The antibody Fv covers one face of a DUF2188 domain-containing protein from Mesorhizobium: a pair of strands with a proline-containing turn between them, an acidic stretch to one side and the start of a helix to the other. All structures and binding changes described here are computed, and none has been observed.

Target: MRFVALQDPTDRWTVFDTASEEPAEFGGRVLIGLTSHEALQLAAVANDEAGYREINVLGSRQGQ

Starting Fv: VH: EVKLVESGGGLVQPGGSLRLACATSGFTSKFSYDSWVRQPPGKALEWLGFILGGKTSVTTEYSASVKGRFTISRDNSQSSLYLQMNTLRAEDSATYYCARFGPNRNGAFAYWGQGTLVTVSA VL: DIVMTQSPSSLAVSAGEKVTMNCKSSQSLLHPDLGKNLLAWYQQKPGQSPKLLIYWASNRFSGVPDRFTGSGSGTDFALTISSVQAEDLAVYYCKQHRGSTTFGGGTKLEIK

The predicted pose of the binder on its target:
Amino acid sequence: MRFVALQDPTDRWTVFDTASEEPAEFGGRVLIGLTSHEALQLAAVANDEAGYREINVLGSRQGQ
Amino acid sequence: EVKLVESGGGLVQPGGSLRLACATSGFTSKFSYDSWVRQPPGKALEWLGFILGGKTSVTTEYSASVKGRFTISRDNSQSSLYLQMNTLRAEDSATYYCARFGPNRNGAFAYWGQGTLVTVSA
Amino acid sequence: DIVMTQSPSSLAVSAGEKVTMNCKSSQSLLHPDLGKNLLAWYQQKPGQSPKLLIYWASNRFSGVPDRFTGSGSGTDFALTISSVQAEDLAVYYCKQHRGSTTFGGGTKLEIK
Repeated sequence: MRFVALQDPTDRWTVFDTASEEPAEFGGRVLIGLTSHEALQLAAVANDEAGYREINVLGSRQGQ
Repeated sequence: EVKLVESGGGLVQPGGSLRLACATSGFTSKFSYDSWVRQPPGKALEWLGFILGGKTSVTTEYSASVKGRFTISRDNSQSSLYLQMNTLRAEDSATYYCARFGPNRNGAFAYWGQGTLVTVSA
Repeated sequence: DIVMTQSPSSLAVSAGEKVTMNCKSSQSLLHPDLGKNLLAWYQQKPGQSPKLLIYWASNRFSGVPDRFTGSGSGTDFALTISSVQAEDLAVYYCKQHRGSTTFGGGTKLEIK
């Protein structure tokens, strides 16, 4: 998993990008201070997009 | 081996300033909330604030009791964190701990330093 | 802030006895998205830093002996030691992070 949802001591959440070692940023939004629902959902989407890139590469080789 | 070590405690006069350090080592995860927690002699623990780790960006939050007077920071290597304490008062006298809030969803302080004593008195 | 109230403030028991100490929160600690109570227990032996015993109200942290059991939900929680050992002499703190982290006042356990 590249993107990790982390709970802080105030029950606010950050989506952390393990590749950059920074909070993730999508659409100009730094993903800090989120609710648990937002963070879990956004981390899941971001990880699925990384998986989609892998699947698309595999699908391209099959089409060849 | 995971280790946190506080330093910089001592005797300081009211209105003075003091800077505490917490050296961290042995952590395999780079993703954590590092906190300062204090304990006045014979009293309960009090969480003071956290800093979120990252190479170039940092986020801090503070308890209401110290907001505006205390600042948490981290060095460029992220192997140490600091607590800058300004405008110290007698009620700030305590043992100060650094603690790491779990890197996963456990929501707990699994790692603690040994503490450093701060005494504020005339 | 969520207020954490622990009882009793102190107790003394003989080795081998069962003890239960209580922690009450001013608001529910149940997190709706996680389905977990955001409550932890810490042990602080004399002259030492706190050590994590229990997280999510009932989960033992790695290396914690089976005699320690966390229970409860919502606003009412308990820590039970099924057969107290001499090394269990400590102050026990509950802590919540359903809001800004706060600790209870502690329960001091002494061994007769």

Numbering is sequential along each chain, and residues without a chain label are the target's. Heavy-chain Trp47, Phe50, Phe101 and Phe109 gather around Pro9, while heavy-chain Tyr33 lies along Leu6 to Pro9. Heavy-chain CDR2 meets Glu21 and Glu22, and light-chain CDR1 reaches Ser36 and His37. Each variant is made from the incumbent, the best design so far.

## Light-chain Asp33His

Light-chain Asp33His presumably leaves binding on par with the incumbent. The CDR1 aspartate hydrogen-bonds to Ser36 and the His37 backbone, whereas histidine only rests against His37. Those bonds may be dispensable, or offset by a new contact between heavy-chain Arg105 and Leu40.

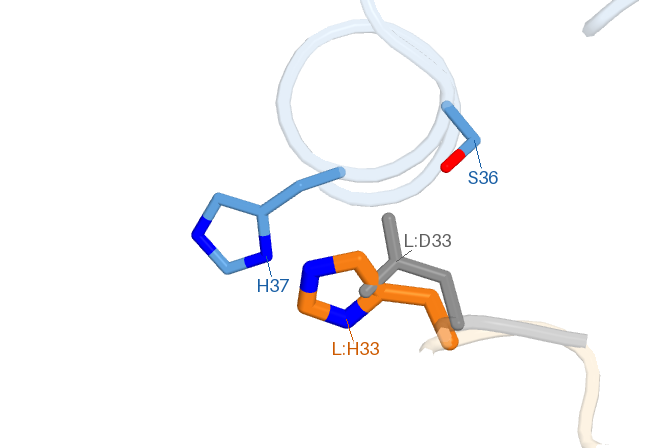
Light-chain Asp33His beside Ser36 and His37, with the old side chain gray, the new one orange and target residues blue. In every panel, a dashed line is a polar contact in that particular model; the description keeps to bonds found in a majority of the models.

## Heavy-chain Lys55Arg

On this prediction, heavy-chain Lys55Arg makes little difference to binding. Both residues lie against Glu21 and make backbone hydrogen bonds with Glu21 and Glu22, which probably explains why either serves.

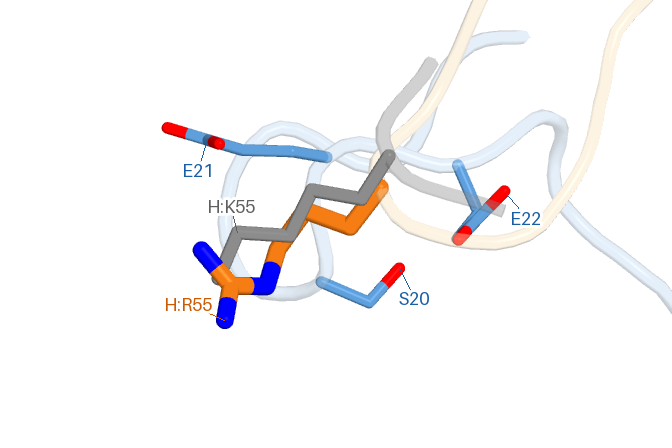
Heavy-chain Lys55Arg with Ser20, Glu21 and Glu22.

## Heavy-chain Phe50Met + light-chain Asp33Ile

With heavy-chain Phe50Met + light-chain Asp33Ile, binding is expected to weaken sharply. No reliable complex emerges. The substitutions remove a ring from Asp8 and Pro9 and a polar group from the helix. Since histidine is tolerated at the latter position, I suspect the ring, but the pair cannot settle that.

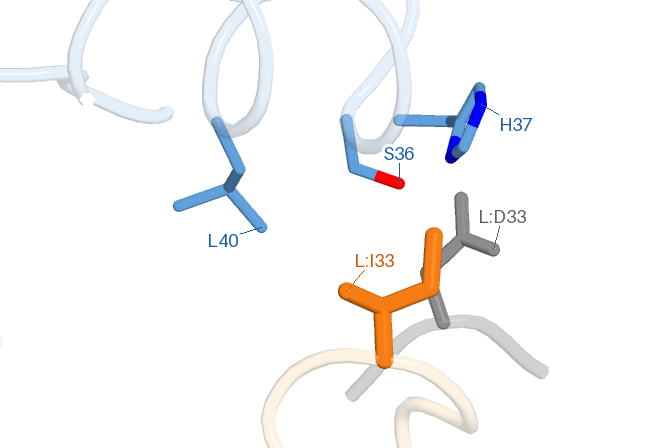
Light-chain Asp33Ile with Ser36, His37 and Leu40.

## Heavy-chain Phe109Leu + light-chain Ser100Gly

The heavy-chain Phe109Leu + light-chain Ser100Gly variant is predicted to bind far worse, and its placement is uncertain. In the incumbent, the phenylalanine presses on Pro9 and the serine grazes Pro9 and Thr10. A smaller side chain and a more flexible CDR3 could each loosen the fit around the turn.

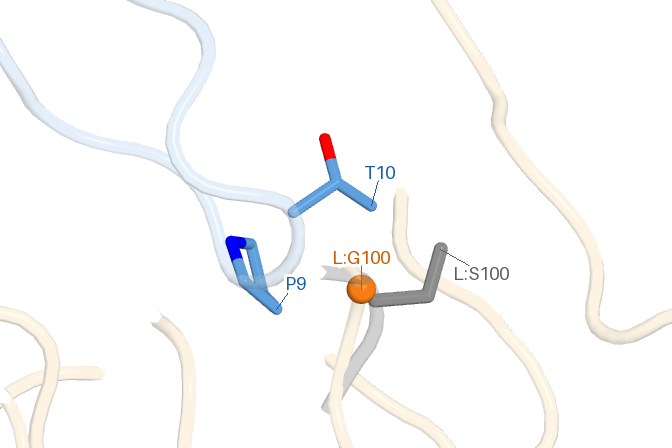
Light-chain Ser100Gly near Pro9 and Thr10, with the variant overlaid on the earlier pose.

## Light-chain Arg98Glu

Predicted binding after light-chain Arg98Glu is essentially unchanged. The charge reversal costs a salt bridge to Asp11, and light-chain Thr101 loses a backbone bond to Pro9. New backbone bonds, from light-chain His97 to Asp11 and light-chain Gly99 to Thr10, may compensate.

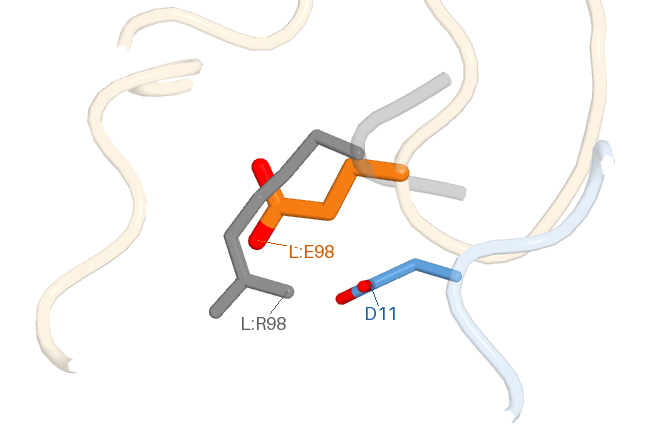
Light-chain Arg98Glu with Asp11.

## Light-chain His97Ser

Light-chain His97Ser presumably makes the binder superior to the incumbent, and it is carried forward. Histidine hydrogen-bonds to Gln7 and leans on Pro9, while serine only brushes Pro9 and Asp11. The contacts do not explain the gain, though a smaller residue might relieve crowding.

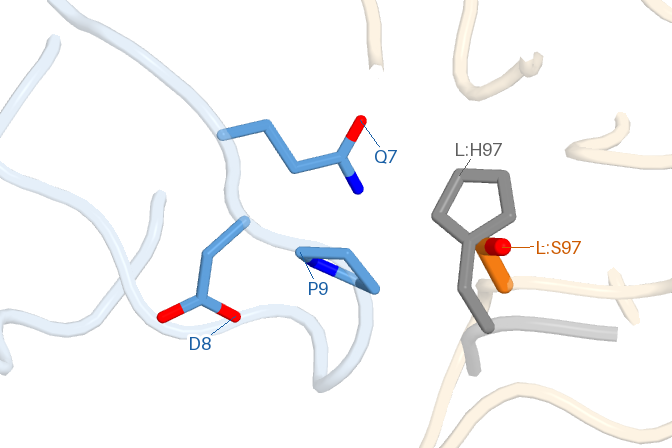
Light-chain His97Ser with Gln7, Asp8 and Pro9.

## Heavy-chain Phe50Leu + Ser57Glu

On this prediction, heavy-chain Phe50Leu + Ser57Glu would weaken binding. Leucine keeps Asp8 and Pro9 but no longer reaches Thr10. Glutamate lies against Pro23 and Val30, giving up the serine's side-chain bond to Glu22, and heavy-chain Lys30 loses its salt bridge to Glu21. Thinner cover on the turn or extra negative charge near the acidic stretch could be responsible.

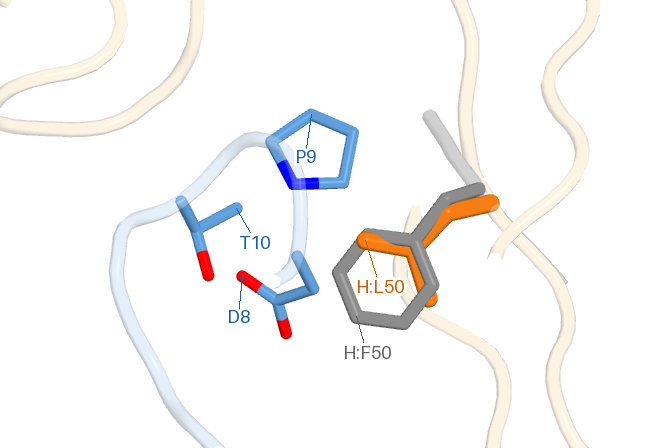
Heavy-chain Phe50Leu with Asp8, Pro9 and Thr10.

## Heavy-chain Gly54Ser + light-chain His31Asp

If heavy-chain Gly54Ser + light-chain His31Asp is introduced, binding is expected to improve, and both substitutions join the incumbent. Where glycine made little contact, serine hydrogen-bonds to Glu22 and touches Pro23. Aspartate preserves the bond to Ser36 but sits near the like-charged Asp11. Heavy-chain Tyr33 also gains a bond to the Leu6 backbone. The serine looks the likelier contributor, though neither is tested alone.

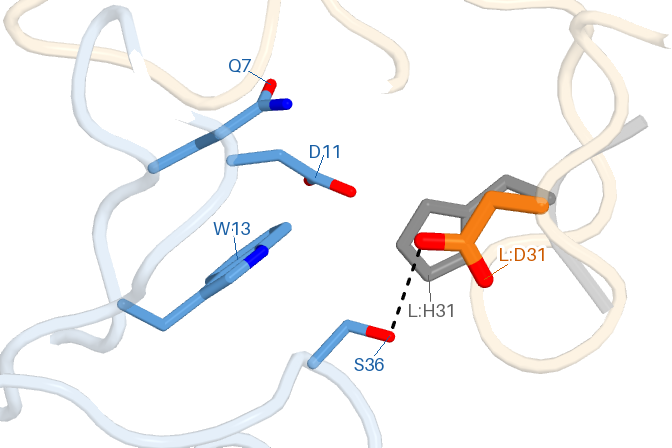
Light-chain His31Asp with Gln7, Asp11, Trp13 and Ser36.

## Heavy-chain Phe101Asn + light-chain Leu34Val

The heavy-chain Phe101Asn + light-chain Leu34Val variant is predicted to bind better and becomes the incumbent. Asparagine trades the ring's packing along Gln7 to Pro9 for a hydrogen bond to the Gln7 backbone, and valine keeps the leucine's contact with Trp13. Heavy-chain Phe31 gains Thr14 and Pro23, and heavy-chain Arg105 reaches Leu6. An amide may suit this exposed backbone, but the credit belongs to the pair.

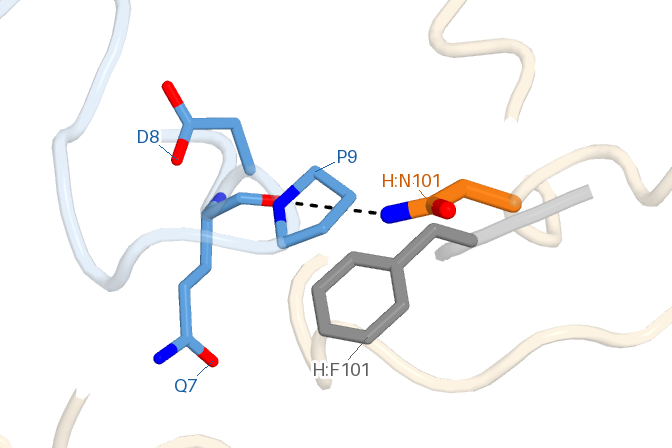
Heavy-chain Phe101Asn with Gln7, Asp8 and Pro9.

## Heavy-chain Tyr33Val + Thr59Ile

Predicted binding after heavy-chain Tyr33Val + Thr59Ile is reduced. Tyrosine spans Leu6 to Asp8 and hydrogen-bonds to Thr14 and the Leu6 backbone, whereas valine touches only Pro9. Isoleucine makes firmer contact with Ile32 than threonine did, apparently too little to compensate.

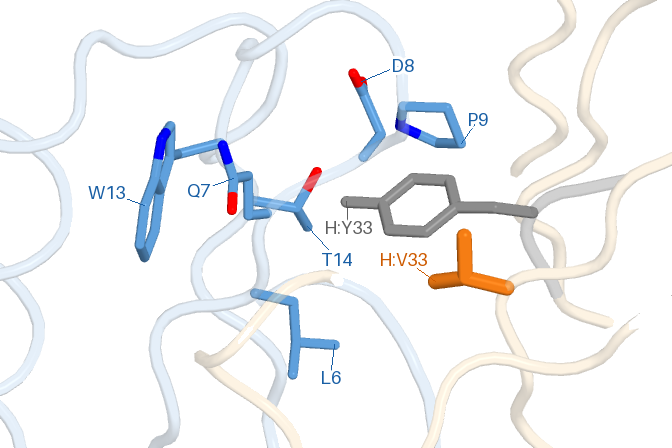
Heavy-chain Tyr33Val with Leu6 through Pro9, Trp13 and Thr14.

## Heavy-chain Gly107Lys

Heavy-chain Gly107Lys presumably makes the binder far inferior to the incumbent. The glycine just brushes Gln7, and lysine finds no stable partner. Heavy-chain Asn101 loses Gln7 and heavy-chain Arg105 loses Leu6, suggesting that CDR3 needs glycine's small size or backbone freedom to seat itself.

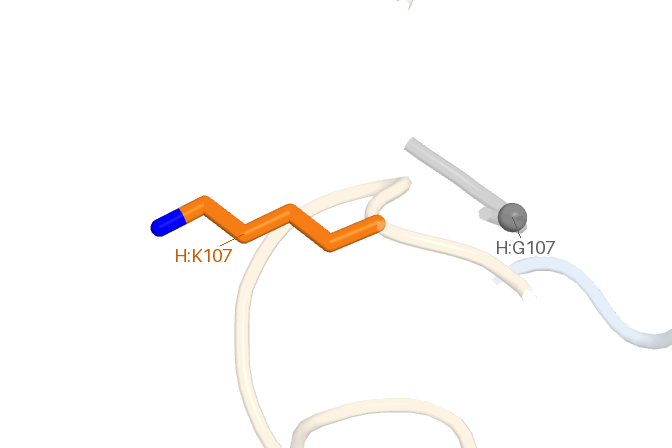
Heavy-chain Gly107Lys, with the old binder overlaid on the new pose and no target residue close enough to draw.

## Heavy-chain Tyr33Asn + Leu52Val

On this prediction, heavy-chain Tyr33Asn + Leu52Val would make binding weaker. Asparagine bonds to the Gln7 backbone and touches Asp8, but misses the tyrosine's partners Leu6 and Thr14. Valine contacts Thr14 and Phe16 instead of Ile32. Both pairs that remove the tyrosine fare worse, which implicates it without isolating it.

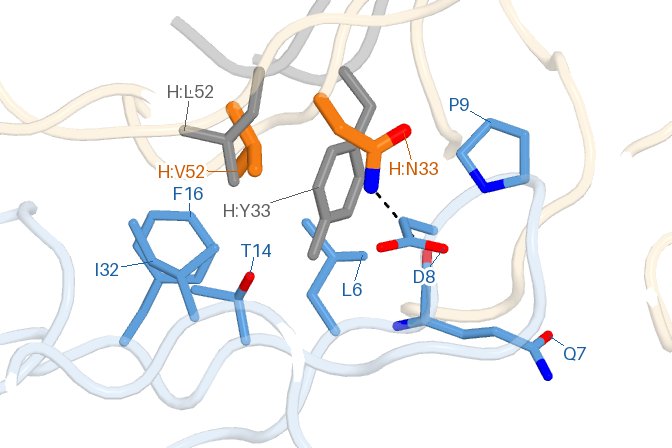
Heavy-chain Tyr33Asn + Leu52Val with Leu6 through Pro9, Thr14, Phe16 and Ile32.

## Heavy-chain Ser57Val

With heavy-chain Ser57Val, binding is expected to stay about the same. In the incumbent, serine only skims Pro23, Val30 and Ile32. Valine settles against Ile32, but heavy-chain Thr56 loses a backbone bond to Glu22, so the changes may cancel.

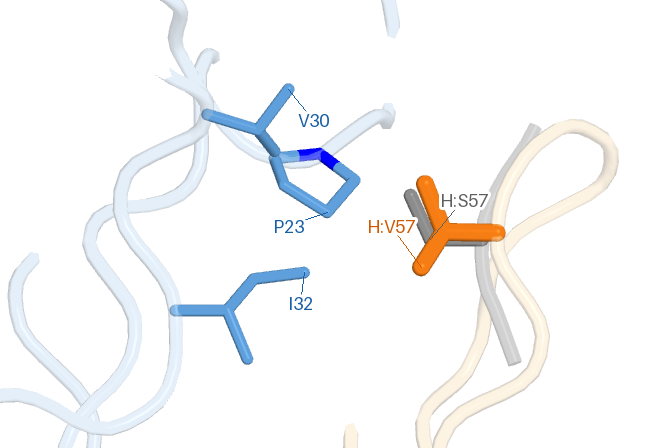
Heavy-chain Ser57Val with Pro23, Val30 and Ile32.

## Heavy-chain Phe50Asn + Gly107Tyr

The heavy-chain Phe50Asn + Gly107Tyr variant is predicted to bind far worse, with no dependable pose. It removes the ring covering Asp8 to Thr10 and puts bulk where lysine was already poorly tolerated. Either change might suffice.

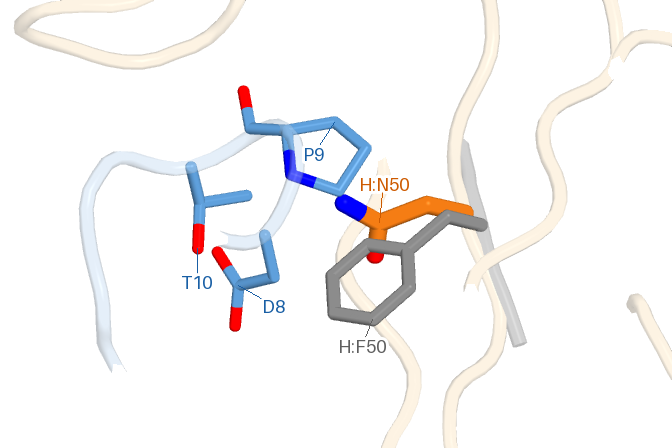
Heavy-chain Phe50Asn near Asp8, Pro9 and Thr10, with the variant overlaid on the earlier pose.

## Heavy-chain Phe50Tyr + light-chain Asp31Glu

Predicted binding after heavy-chain Phe50Tyr + light-chain Asp31Glu is greatly reduced. Tyrosine keeps the packing on the turn and adds a bond to Asp8, while glutamate retains Ser36 and avoids the close approach to Asp11. Heavy-chain Glu61 loses Thr10, and light-chain Asp33 switches its bond from His37 to Ser36. These modest shifts do not explain so large a drop.

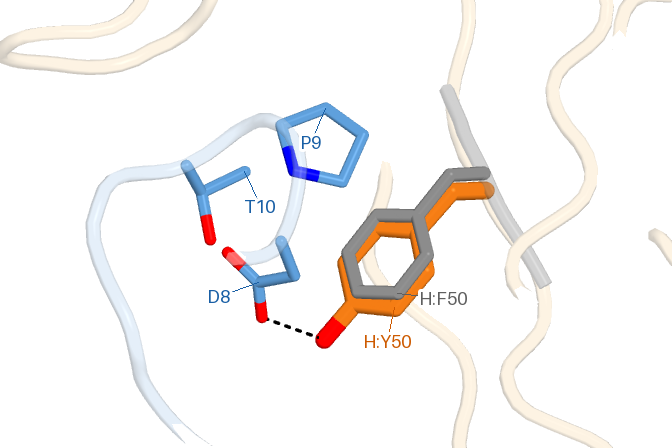
Heavy-chain Phe50Tyr with Asp8, Pro9 and Thr10.

## Heavy-chain Thr56Ser + Ser57Val

Heavy-chain Thr56Ser + Ser57Val presumably leaves binding level with the incumbent. Serine keeps the threonine's backbone and side-chain bonds to Glu22, so the lost methyl packing seems to matter little. Valine only grazes Val30 and Ile32.

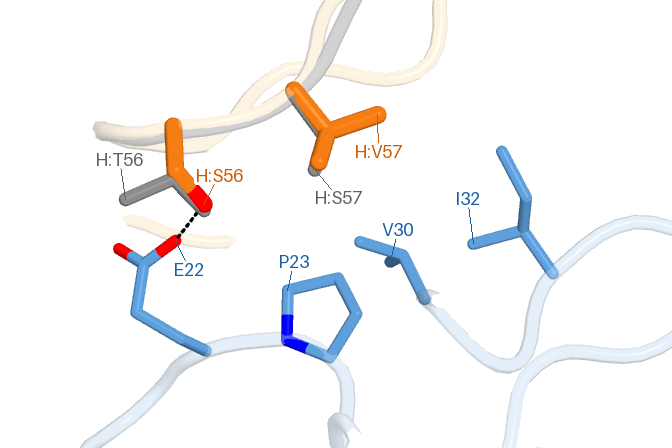
Heavy-chain Thr56Ser + Ser57Val with Glu22, Pro23, Val30 and Ile32.

## The resulting design

The best design combines heavy-chain Gly54Ser + Phe101Asn with light-chain His31Asp + Leu34Val + His97Ser. It is predicted to bind far better than the starting Fv, through a confidently modelled interface.

Final Fv: VH: EVKLVESGGGLVQPGGSLRLACATSGFTSKFSYDSWVRQPPGKALEWLGFILGSKTSVTTEYSASVKGRFTISRDNSQSSLYLQMNTLRAEDSATYYCARNGPNRNGAFAYWGQGTLVTVSA VL: DIVMTQSPSSLAVSAGEKVTMNCKSSQSLLDPDVGKNLLAWYQQKPGQSPKLLIYWASNRFSGVPDRFTGSGSGTDFALTISSVQAEDLAVYYCKQSRGSTTFGGGTKLEIK

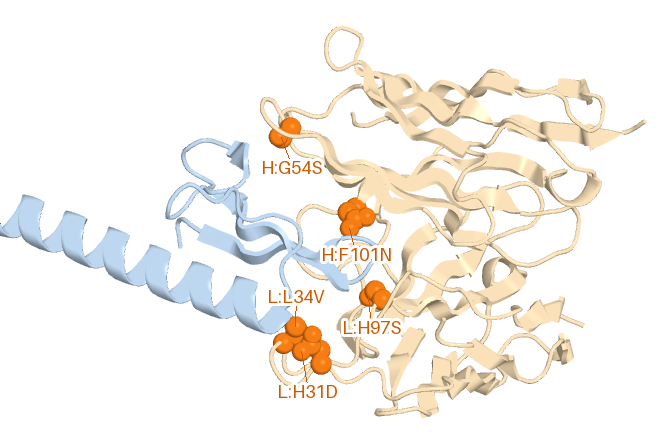
The final complex, with the target pale blue, the binder pale orange and side chains that differ from the start as orange spheres.

The predictions favor aromatic cover for the Pro9 turn from heavy-chain Trp47, Phe50 and Phe109, with a small serine nearby at light-chain 97. Along Leu6 to Asp8, they favor the reach and hydrogen bonding of heavy-chain Tyr33 and the amide of heavy-chain Asn101. Small hydroxyl side chains at heavy-chain 54 and 56 suit Glu22, while heavy-chain Phe31 covers Leu6, Thr14, Phe16 and Pro23, and light-chain Val34 meets Trp13.

Avoid a large side chain at heavy-chain Gly107, and be wary of replacing heavy-chain Tyr33, Phe50 or Phe109, although the evidence for those comes only from paired substitutions. Light-chain 33 and 98 and heavy-chain 55 and 57 each tolerate a change, and the salt bridge to Asp11 appears replaceable.